# Nanobody mutations at the surface of a Bacteroidota acylphosphatase

The target is an acylphosphatase from Bacteroidota, a small enzyme that hydrolyzes acyl phosphates.

Target sequence: MKTVRLIIKGKVQGVFYRATAKDVADLTGVKGWVKNLPDNNVEITATATEETLQKFINWCKQGPPKARVDDVIVEELDLEEFNGFRIIR

Starting nanobody (VHH): EVQLVESGGGLVQPGGSLRLSCAASGFTITKYYMAWFRQAPGKEREGVSGILAAIDTAYYADSVKGRFTISSDNAKNTVYLQMNSLRPEDTAVYYCARNARFSTLELIPSNFDYWGKGTLVTVSS

A model of the two together, with the target as the first chain:
Amino acid sequence: MKTVRLIIKGKVQGVFYRATAKDVADLTGVKGWVKNLPDNNVEITATATEETLQKFINWCKQGPPKARVDDVIVEELDLEEFNGFRIIR
Amino acid sequence: EVQLVESGGGLVQPGGSLRLSCAASGFTITKYYMAWFRQAPGKEREGVSGILAAIDTAYYADSVKGRFTISSDNAKNTVYLQMNSLRPEDTAVYYCARNARFSTLELIPSNFDYWGKGTLVTVSS
Repeated sequence: MKTVRLIIKGKVQGVFYRATAKDVADLTGVKGWVKNLPDNNVEITATATEETLQKFINWCKQGPPKARVDDVIVEELDLEEFNGFRIIR
Repeated sequence: EVQLVESGGGLVQPGGSLRLSCAASGFTITKYYMAWFRQAPGKEREGVSGILAAIDTAYYADSVKGRFTISSDNAKNTVYLQMNSLRPEDTAVYYCARNARFSTLELIPSNFDYWGKGTLVTVSS
């Protein structure tokens, strides 16, 4: 189990990125949260096995159809546990 | 232009196998929930199988579990349906479809925004 911080850069707000990320997280068992940042990027904190995190990060690089993902910055954090995956407003 | 082109249908005896292909163009399949539906004469269109290729996650209707396998070749932008142990009740026109929404893996036709023209599968003794 690992915890990572993801910064999703690009045209990623107003395109259902947060809602779709939650759906993918729930389907794969990723725990954590997603929020919009003031700089128009999206931030995710995600806890899962390494294998599951790699699948989730691969999706994050794609994004929903209307998103343009320019970069995904990954930073490993100290392990943190969460109840489910939720959207922070 | 978005297109979905199905191929691989045909006539097969019960217990036989067929592999269907769905070649997609005008979009990247890894951004969508891709699915196979089927419609037998006189029946409603029903979901068969779906795949989220970006995370390699598949869904199957109970009637086909253990017999059918959905897969994708992301480099060819193509989705496949391997159909084994075919039965007469599998006779239908099979449609490939895409869905931009991931709120459910349920195969609800109204959630799919583009459809192929279909390929006929006939299973007859």

The site on the target spans two helices, one bearing Thr20, Asp23, Val24, Leu27 and Thr28, the other Lys55, Asn58, Trp59 and Gln62, and the loop from Gly63 to Ala67. Every structure and outcome here is computed, and none rests on a binding measurement.

Numbering is sequential along each chain and follows no antibody scheme. All mutations are in the binder, and each mutant is compared with the parent sequence, the best design up to that point.

## The CDR loops across the two helices

F102G removes the CDR3 ring that rests on target Thr20. The mutant comes out far behind in the prediction and has no reliable placement on the target. Glycine may leave the loop too flexible.

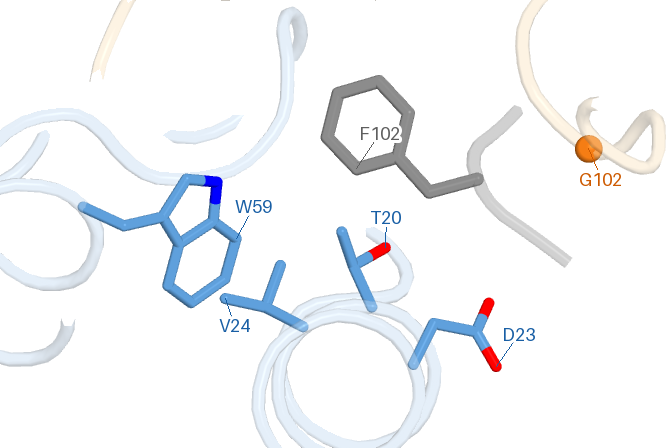
F102G laid onto the parent's pose near target Thr20 and Trp59, with the old side chain gray, the new one orange and target residues blue. Each close-up shows one of several predicted models, with close polar atoms joined by dashes; the description keeps to bonds found in a majority of the models.

K31N, I55V, F102I and L105F come together. Binder Lys31 hydrogen-bonds to the target backbone at Gln62, Pro64 and Ala67, while Ile55 touches target Val24 and Lys55, Phe102 target Thr20, and Leu105 target Leu27. The calculation strongly disfavors the set. No dependable pose emerges, and no single mutation can be blamed.

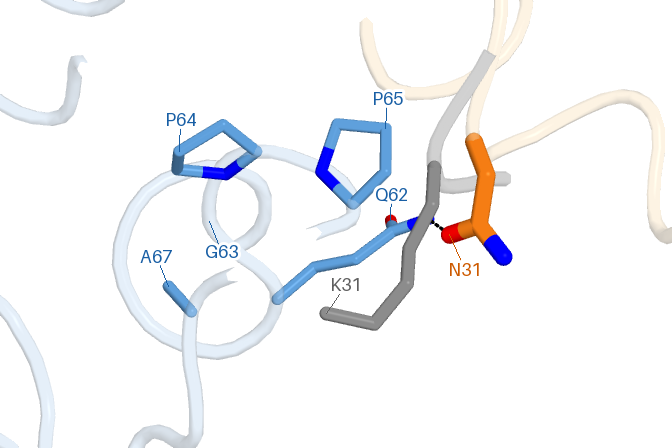
K31N beside target Gln62, Pro64 and Ala67.

A54P replaces a CDR2 alanine lying against target Trp59. The modelled interface improves, and A54P enters the parent sequence. Pro54 touches both Trp59 and Gln62 of the target, and binder Ile55 gains target Thr28. The ring probably adds compact nonpolar surface while steadying the loop.

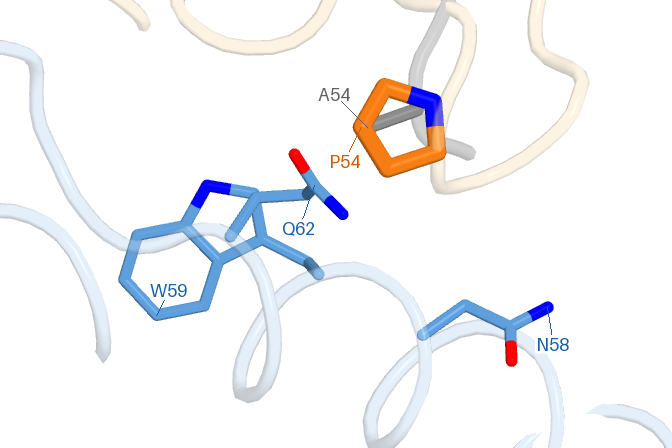
A54P beside target Asn58, Trp59 and Gln62.

The next mutant carries L52W, I55L, S103I and L105D. In the parent sequence, Leu52 grazes target Leu27 and Leu105 rests on it, Ile55 meets target Val24, Thr28 and Lys55, and Ser103 now only brushes target Asp23. It falls far behind in the prediction, without a settled pose. Extra bulk or a charge beside nonpolar Leu27 could be responsible.

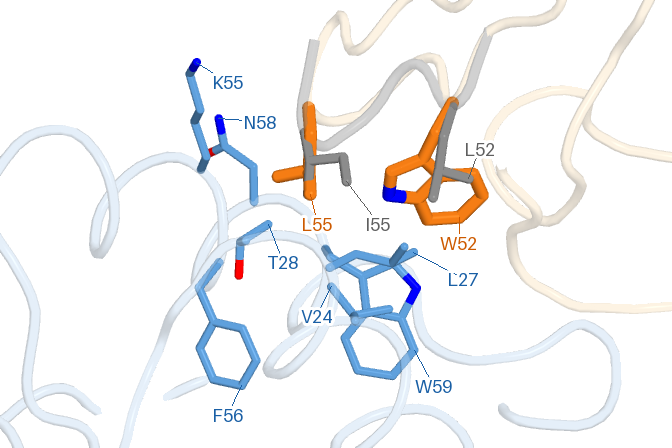
I55L and L52W laid onto the parent's pose near target Val24, Leu27 and Trp59.

## Around target Gln62 and the adjoining loop

T30N, Y32L, P54Y and F102Y alter all three CDRs. Thr30 hydrogen-bonds to target Gln62, Tyr32 covers target Pro65, Pro54 meets target Trp59 and Gln62, and Phe102 touches target Thr20 and Trp59. The modelled interface deteriorates sharply. The binder's position becomes uncertain, so contacts cannot identify the cause.

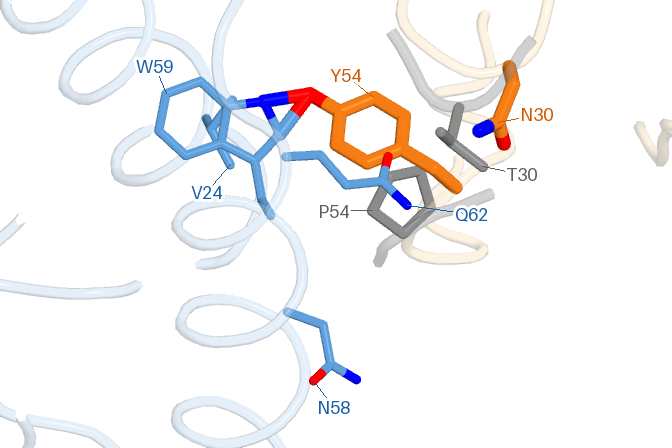
P54Y and T30N near target Asn58, Trp59 and Gln62.

T30N is next combined with A100P, F102L and S103P. Thr30 and Phe102 start from the same contacts, while Ala100 and Ser103 skim target Pro65 and Asp23, respectively. The prediction is about level, and the parent sequence stays. Asn30 touches target Gln62 without the hydrogen bond, Leu102 keeps target Thr20, and both prolines remain marginal. An aromatic ring at 102 seems dispensable, though gains and losses may cancel.

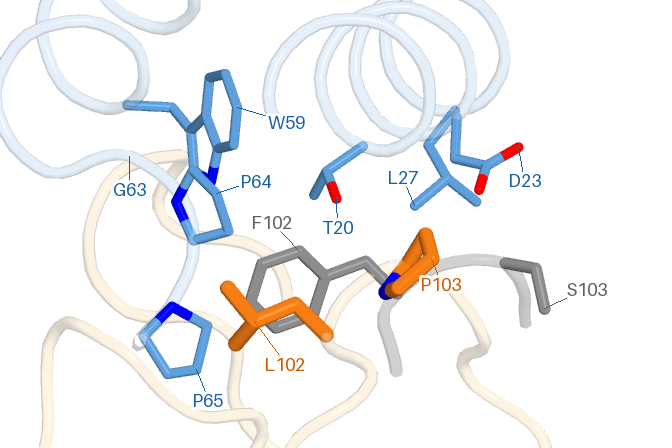
F102L and S103P near target Thr20, Asp23 and Trp59.

K31T shortens the lysine that lies along target Pro65 and bonds to the backbone around it. This mutation is heavily disfavored by the calculation, which finds no convincing pose. Lysine's long, charged side chain probably reaches backbone carbonyls that threonine cannot.

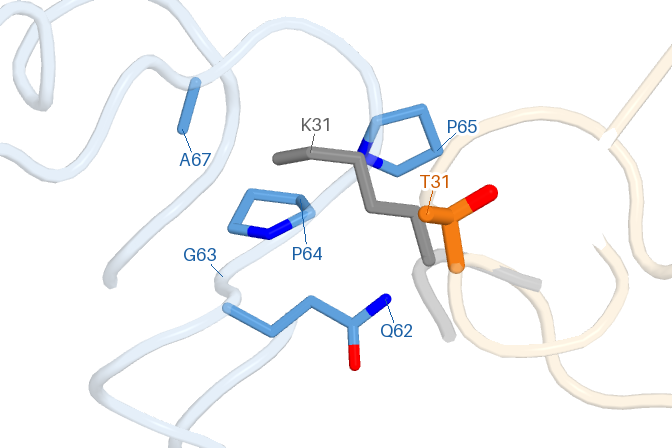
K31T beside target Gln62, Pro64, Pro65 and Ala67.

T30H exchanges the threonine bonded to target Gln62 for histidine. The mutant comes out behind in the prediction. His30 still touches the glutamine, but the hydrogen bond is gone, which likely accounts for the cost.

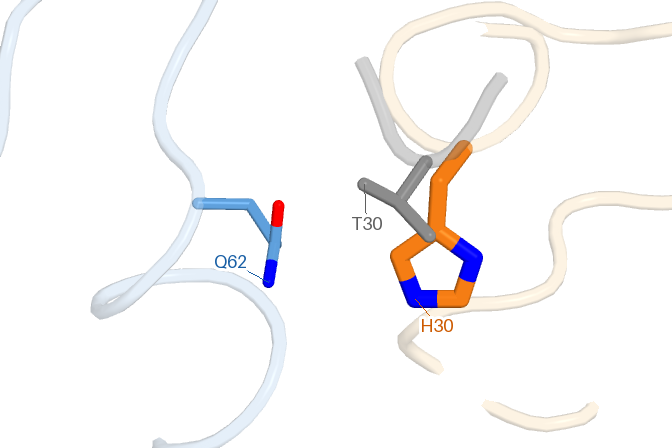
T30H beside target Gln62.

P54F puts an aromatic ring where proline meets target Trp59 and Gln62. The modelled interface deteriorates. Phe54 adds target Asn58, and in a shifted pose binder Leu52 and Ile55 also gain contacts. However, binder Thr30 loses target Gln62, and Lys31 loses its bond to target Pro64. The added packing apparently fails to repay the disturbance to CDR1.

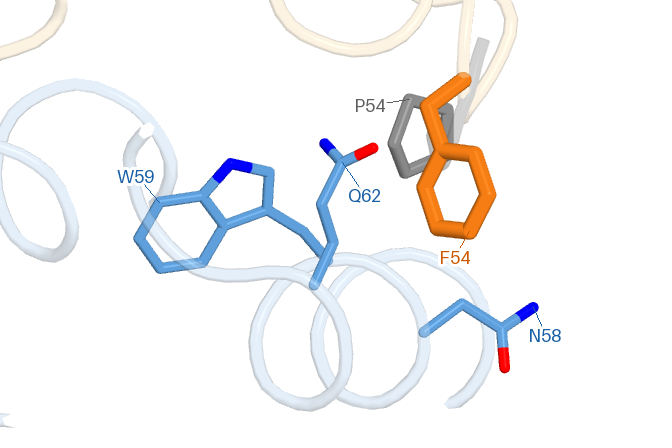
P54F beside target Asn58, Trp59 and Gln62.

T30I, Y32W, P54Y and S103N change residues facing target Gln62, Pro65, Trp59 and Asp23, respectively. The calculation strongly disfavors this mutant and cannot place it reliably. Bulk at 54 and the missing hydroxyl at 30 are plausible causes, though neither is isolated here.

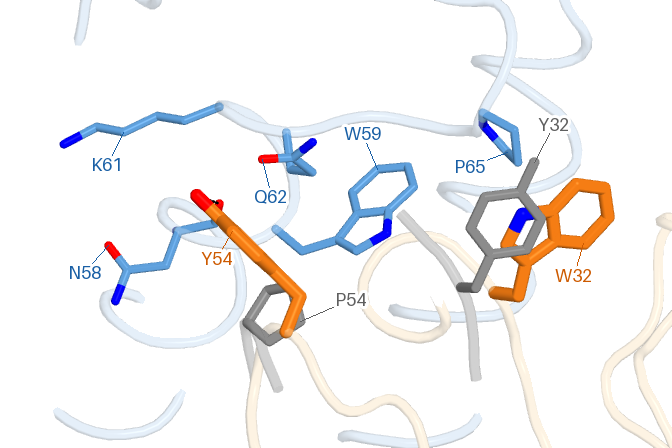
P54Y and Y32W near target Trp59, Gln62 and Pro65.

## CDR2 and CDR3 around target Asp23 and Val24

I55L moves a methyl branch in the side chain lodged among target Val24, Thr28 and Lys55. The modelled interface is essentially unchanged, and the mutation is not kept. Leucine makes the same contacts, suggesting that either shape fits.

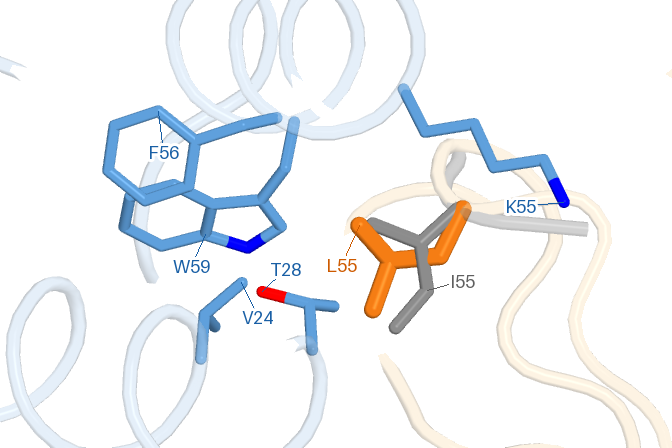
I55L among target Val24, Thr28 and Lys55.

F102P replaces the ring touching target Thr20 and Trp59. The mutant comes out ahead in the prediction and becomes the parent sequence. Pro102 only brushes target Asp23 and Leu27, but binder Arg101 gains a salt bridge to Asp23. Given the glycine result, backbone shape probably matters more here than size, with proline holding the arginine toward its partner.

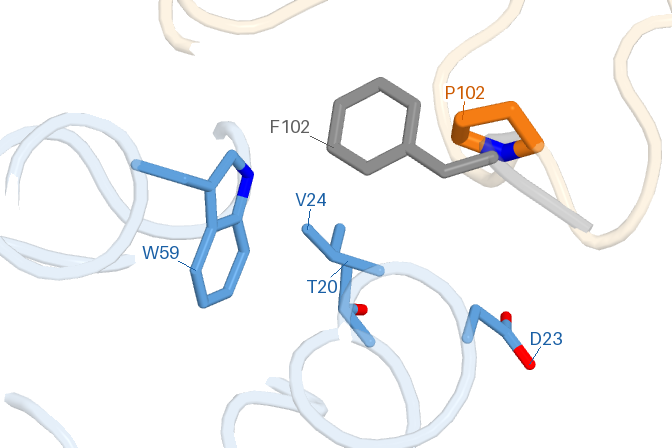
F102P near target Thr20, Asp23 and Trp59.

I55F enlarges the residue contacting target Val24, Thr28 and Lys55. The modelled interface deteriorates greatly. Phe55 keeps those partners and adds target Phe56, Trp59 and a backbone hydrogen bond to Lys55, while binder Pro54 loses target Gln62. The contacts hardly explain so large a drop, although the ring may crowd the site.

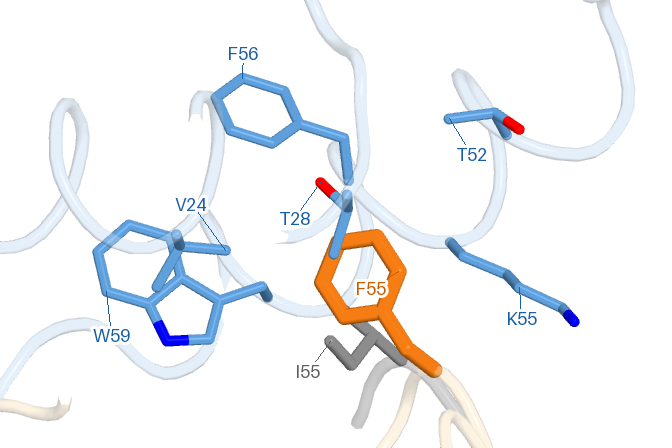
I55F among target Val24, Lys55, Phe56 and Trp59.

L52T, P54Y, I55T and P102G are made together. Leu52 and Pro102 lightly touch target Leu27, Pro54 lies on target Trp59 and Gln62, and Ile55 sits between the helices. The prediction puts the mutant far behind, with no trustworthy pose. This agrees with earlier results for an aromatic at 54 and glycine at 102, without separating their effects.

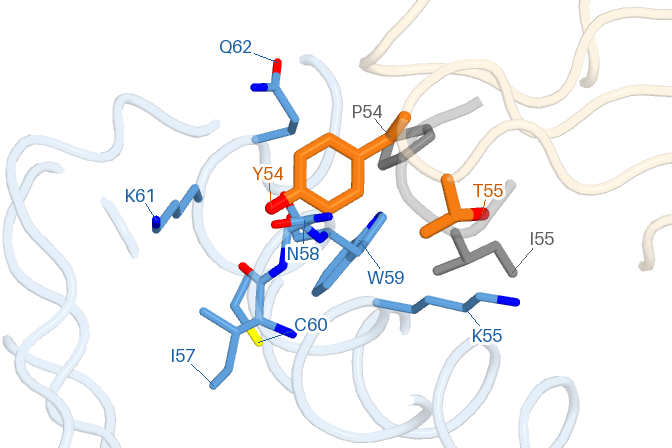
P54Y and I55T laid onto the parent's pose near target Lys55, Trp59 and Gln62.

D56M replaces a CDR2 aspartate that just reaches target Lys55. It is strongly disfavored by the calculation. Met56 finds no lasting partner, binder Arg101 loses its salt bridge, Pro54 loses target Gln62, and Ile55 loses target Thr28. Contacts appear from Ile55 to target Trp59 and from Arg101 to target Phe16. The aspartate may support the loop's shape or complement the nearby lysine's charge.

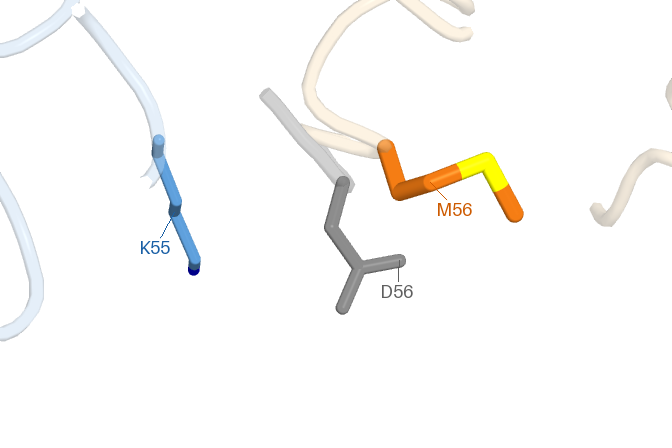
D56M near target Lys55.

## Target Leu27 and the edges of the site

Y32W, L52I, I55L and T57M form one mutant. Tyr32 rests on target Pro65, Leu52 grazes target Leu27, Ile55 meets target Val24, Thr28 and Lys55, and Thr57 has no consistent partner. The calculation favors the set, and all four enter the parent sequence. The old contacts persist, Leu55 adds target Trp59, and Met57 reaches target Leu27. Broader nonpolar coverage is a likely reason, but credit belongs to the group, and I55L alone was neutral earlier.

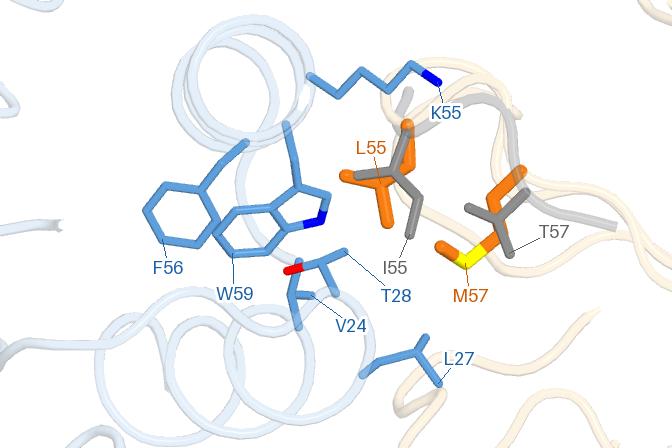
I55L and T57M near target Val24, Leu27 and Trp59.

I52P changes a residue in slight contact with target Leu27. The mutant lands far behind in the prediction and lacks a well-defined pose. Proline here probably distorts the backbone leading into CDR2.

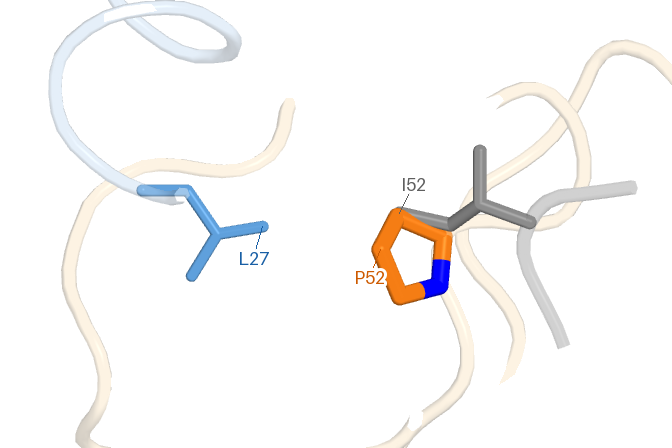
I52P near target Leu27.

T30Y puts a large ring in place of the threonine bonded to target Gln62. The modelled interface deteriorates. Like histidine, tyrosine keeps the contact but loses the hydrogen bond, presumably because its hydroxyl sits too far out.

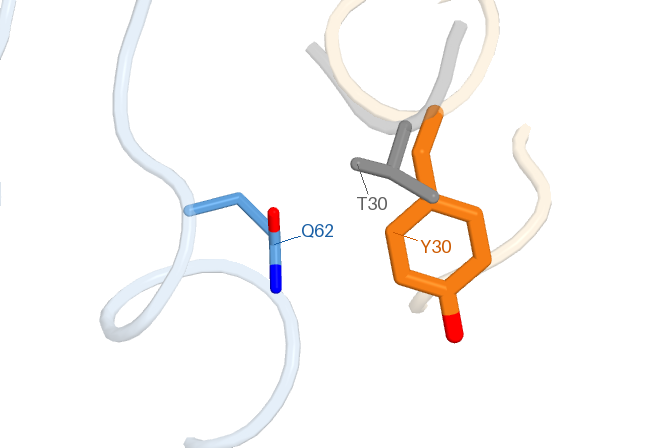
T30Y beside target Gln62.

S103D adds a negative charge where serine skims target Asp23 and Leu27. The calculation disfavors it by a wide margin, and no reliable pose remains. Repulsion from Asp23, or competition for binder Arg101, could explain this.

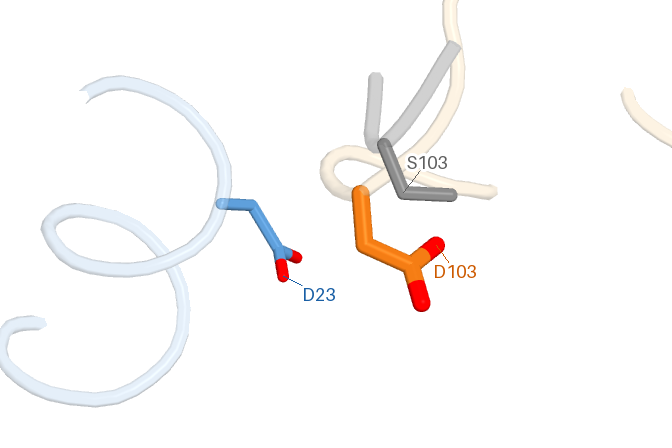
S103D laid onto the parent's pose near target Asp23.

## The whole interface

The best design carries Y32W, L52I, A54P, I55L, T57M and F102P. It comes out far ahead of the starting nanobody in the prediction, with a confidently modelled interface.

Final sequence: EVQLVESGGGLVQPGGSLRLSCAASGFTITKWYMAWFRQAPGKEREGVSGIIAPLDMAYYADSVKGRFTISSDNAKNTVYLQMNSLRPEDTAVYYCARNARPSTLELIPSNFDYWGKGTLVTVSS

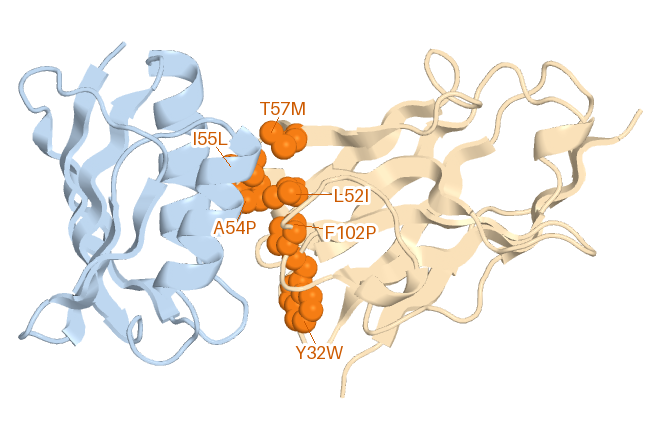
The final complex, with the target pale blue, the binder pale orange and side chains that differ from the start as orange spheres.

In CDR1, the predictions favor precise polar contacts: Lys31 for the target backbone at Gln62, Pro64 and Ala67, and Thr30 for target Gln62, alongside an aromatic residue at 32 over target Pro65. On the helices they favor moderately sized nonpolar side chains: proline at 54 against target Trp59, leucine or isoleucine at 55 beside target Val24, and Met57 and Leu105 around target Leu27. In CDR3 they favor proline at 102, with Arg101 paired to target Asp23.

They disfavor aromatic rings at binder positions 30, 54 and 55, threonine at 31, proline at 52, methionine in place of Asp56, glycine at 102 and aspartate at 103. On this target, additional contacts appear to help the modelled interface only when the existing ones stay in place.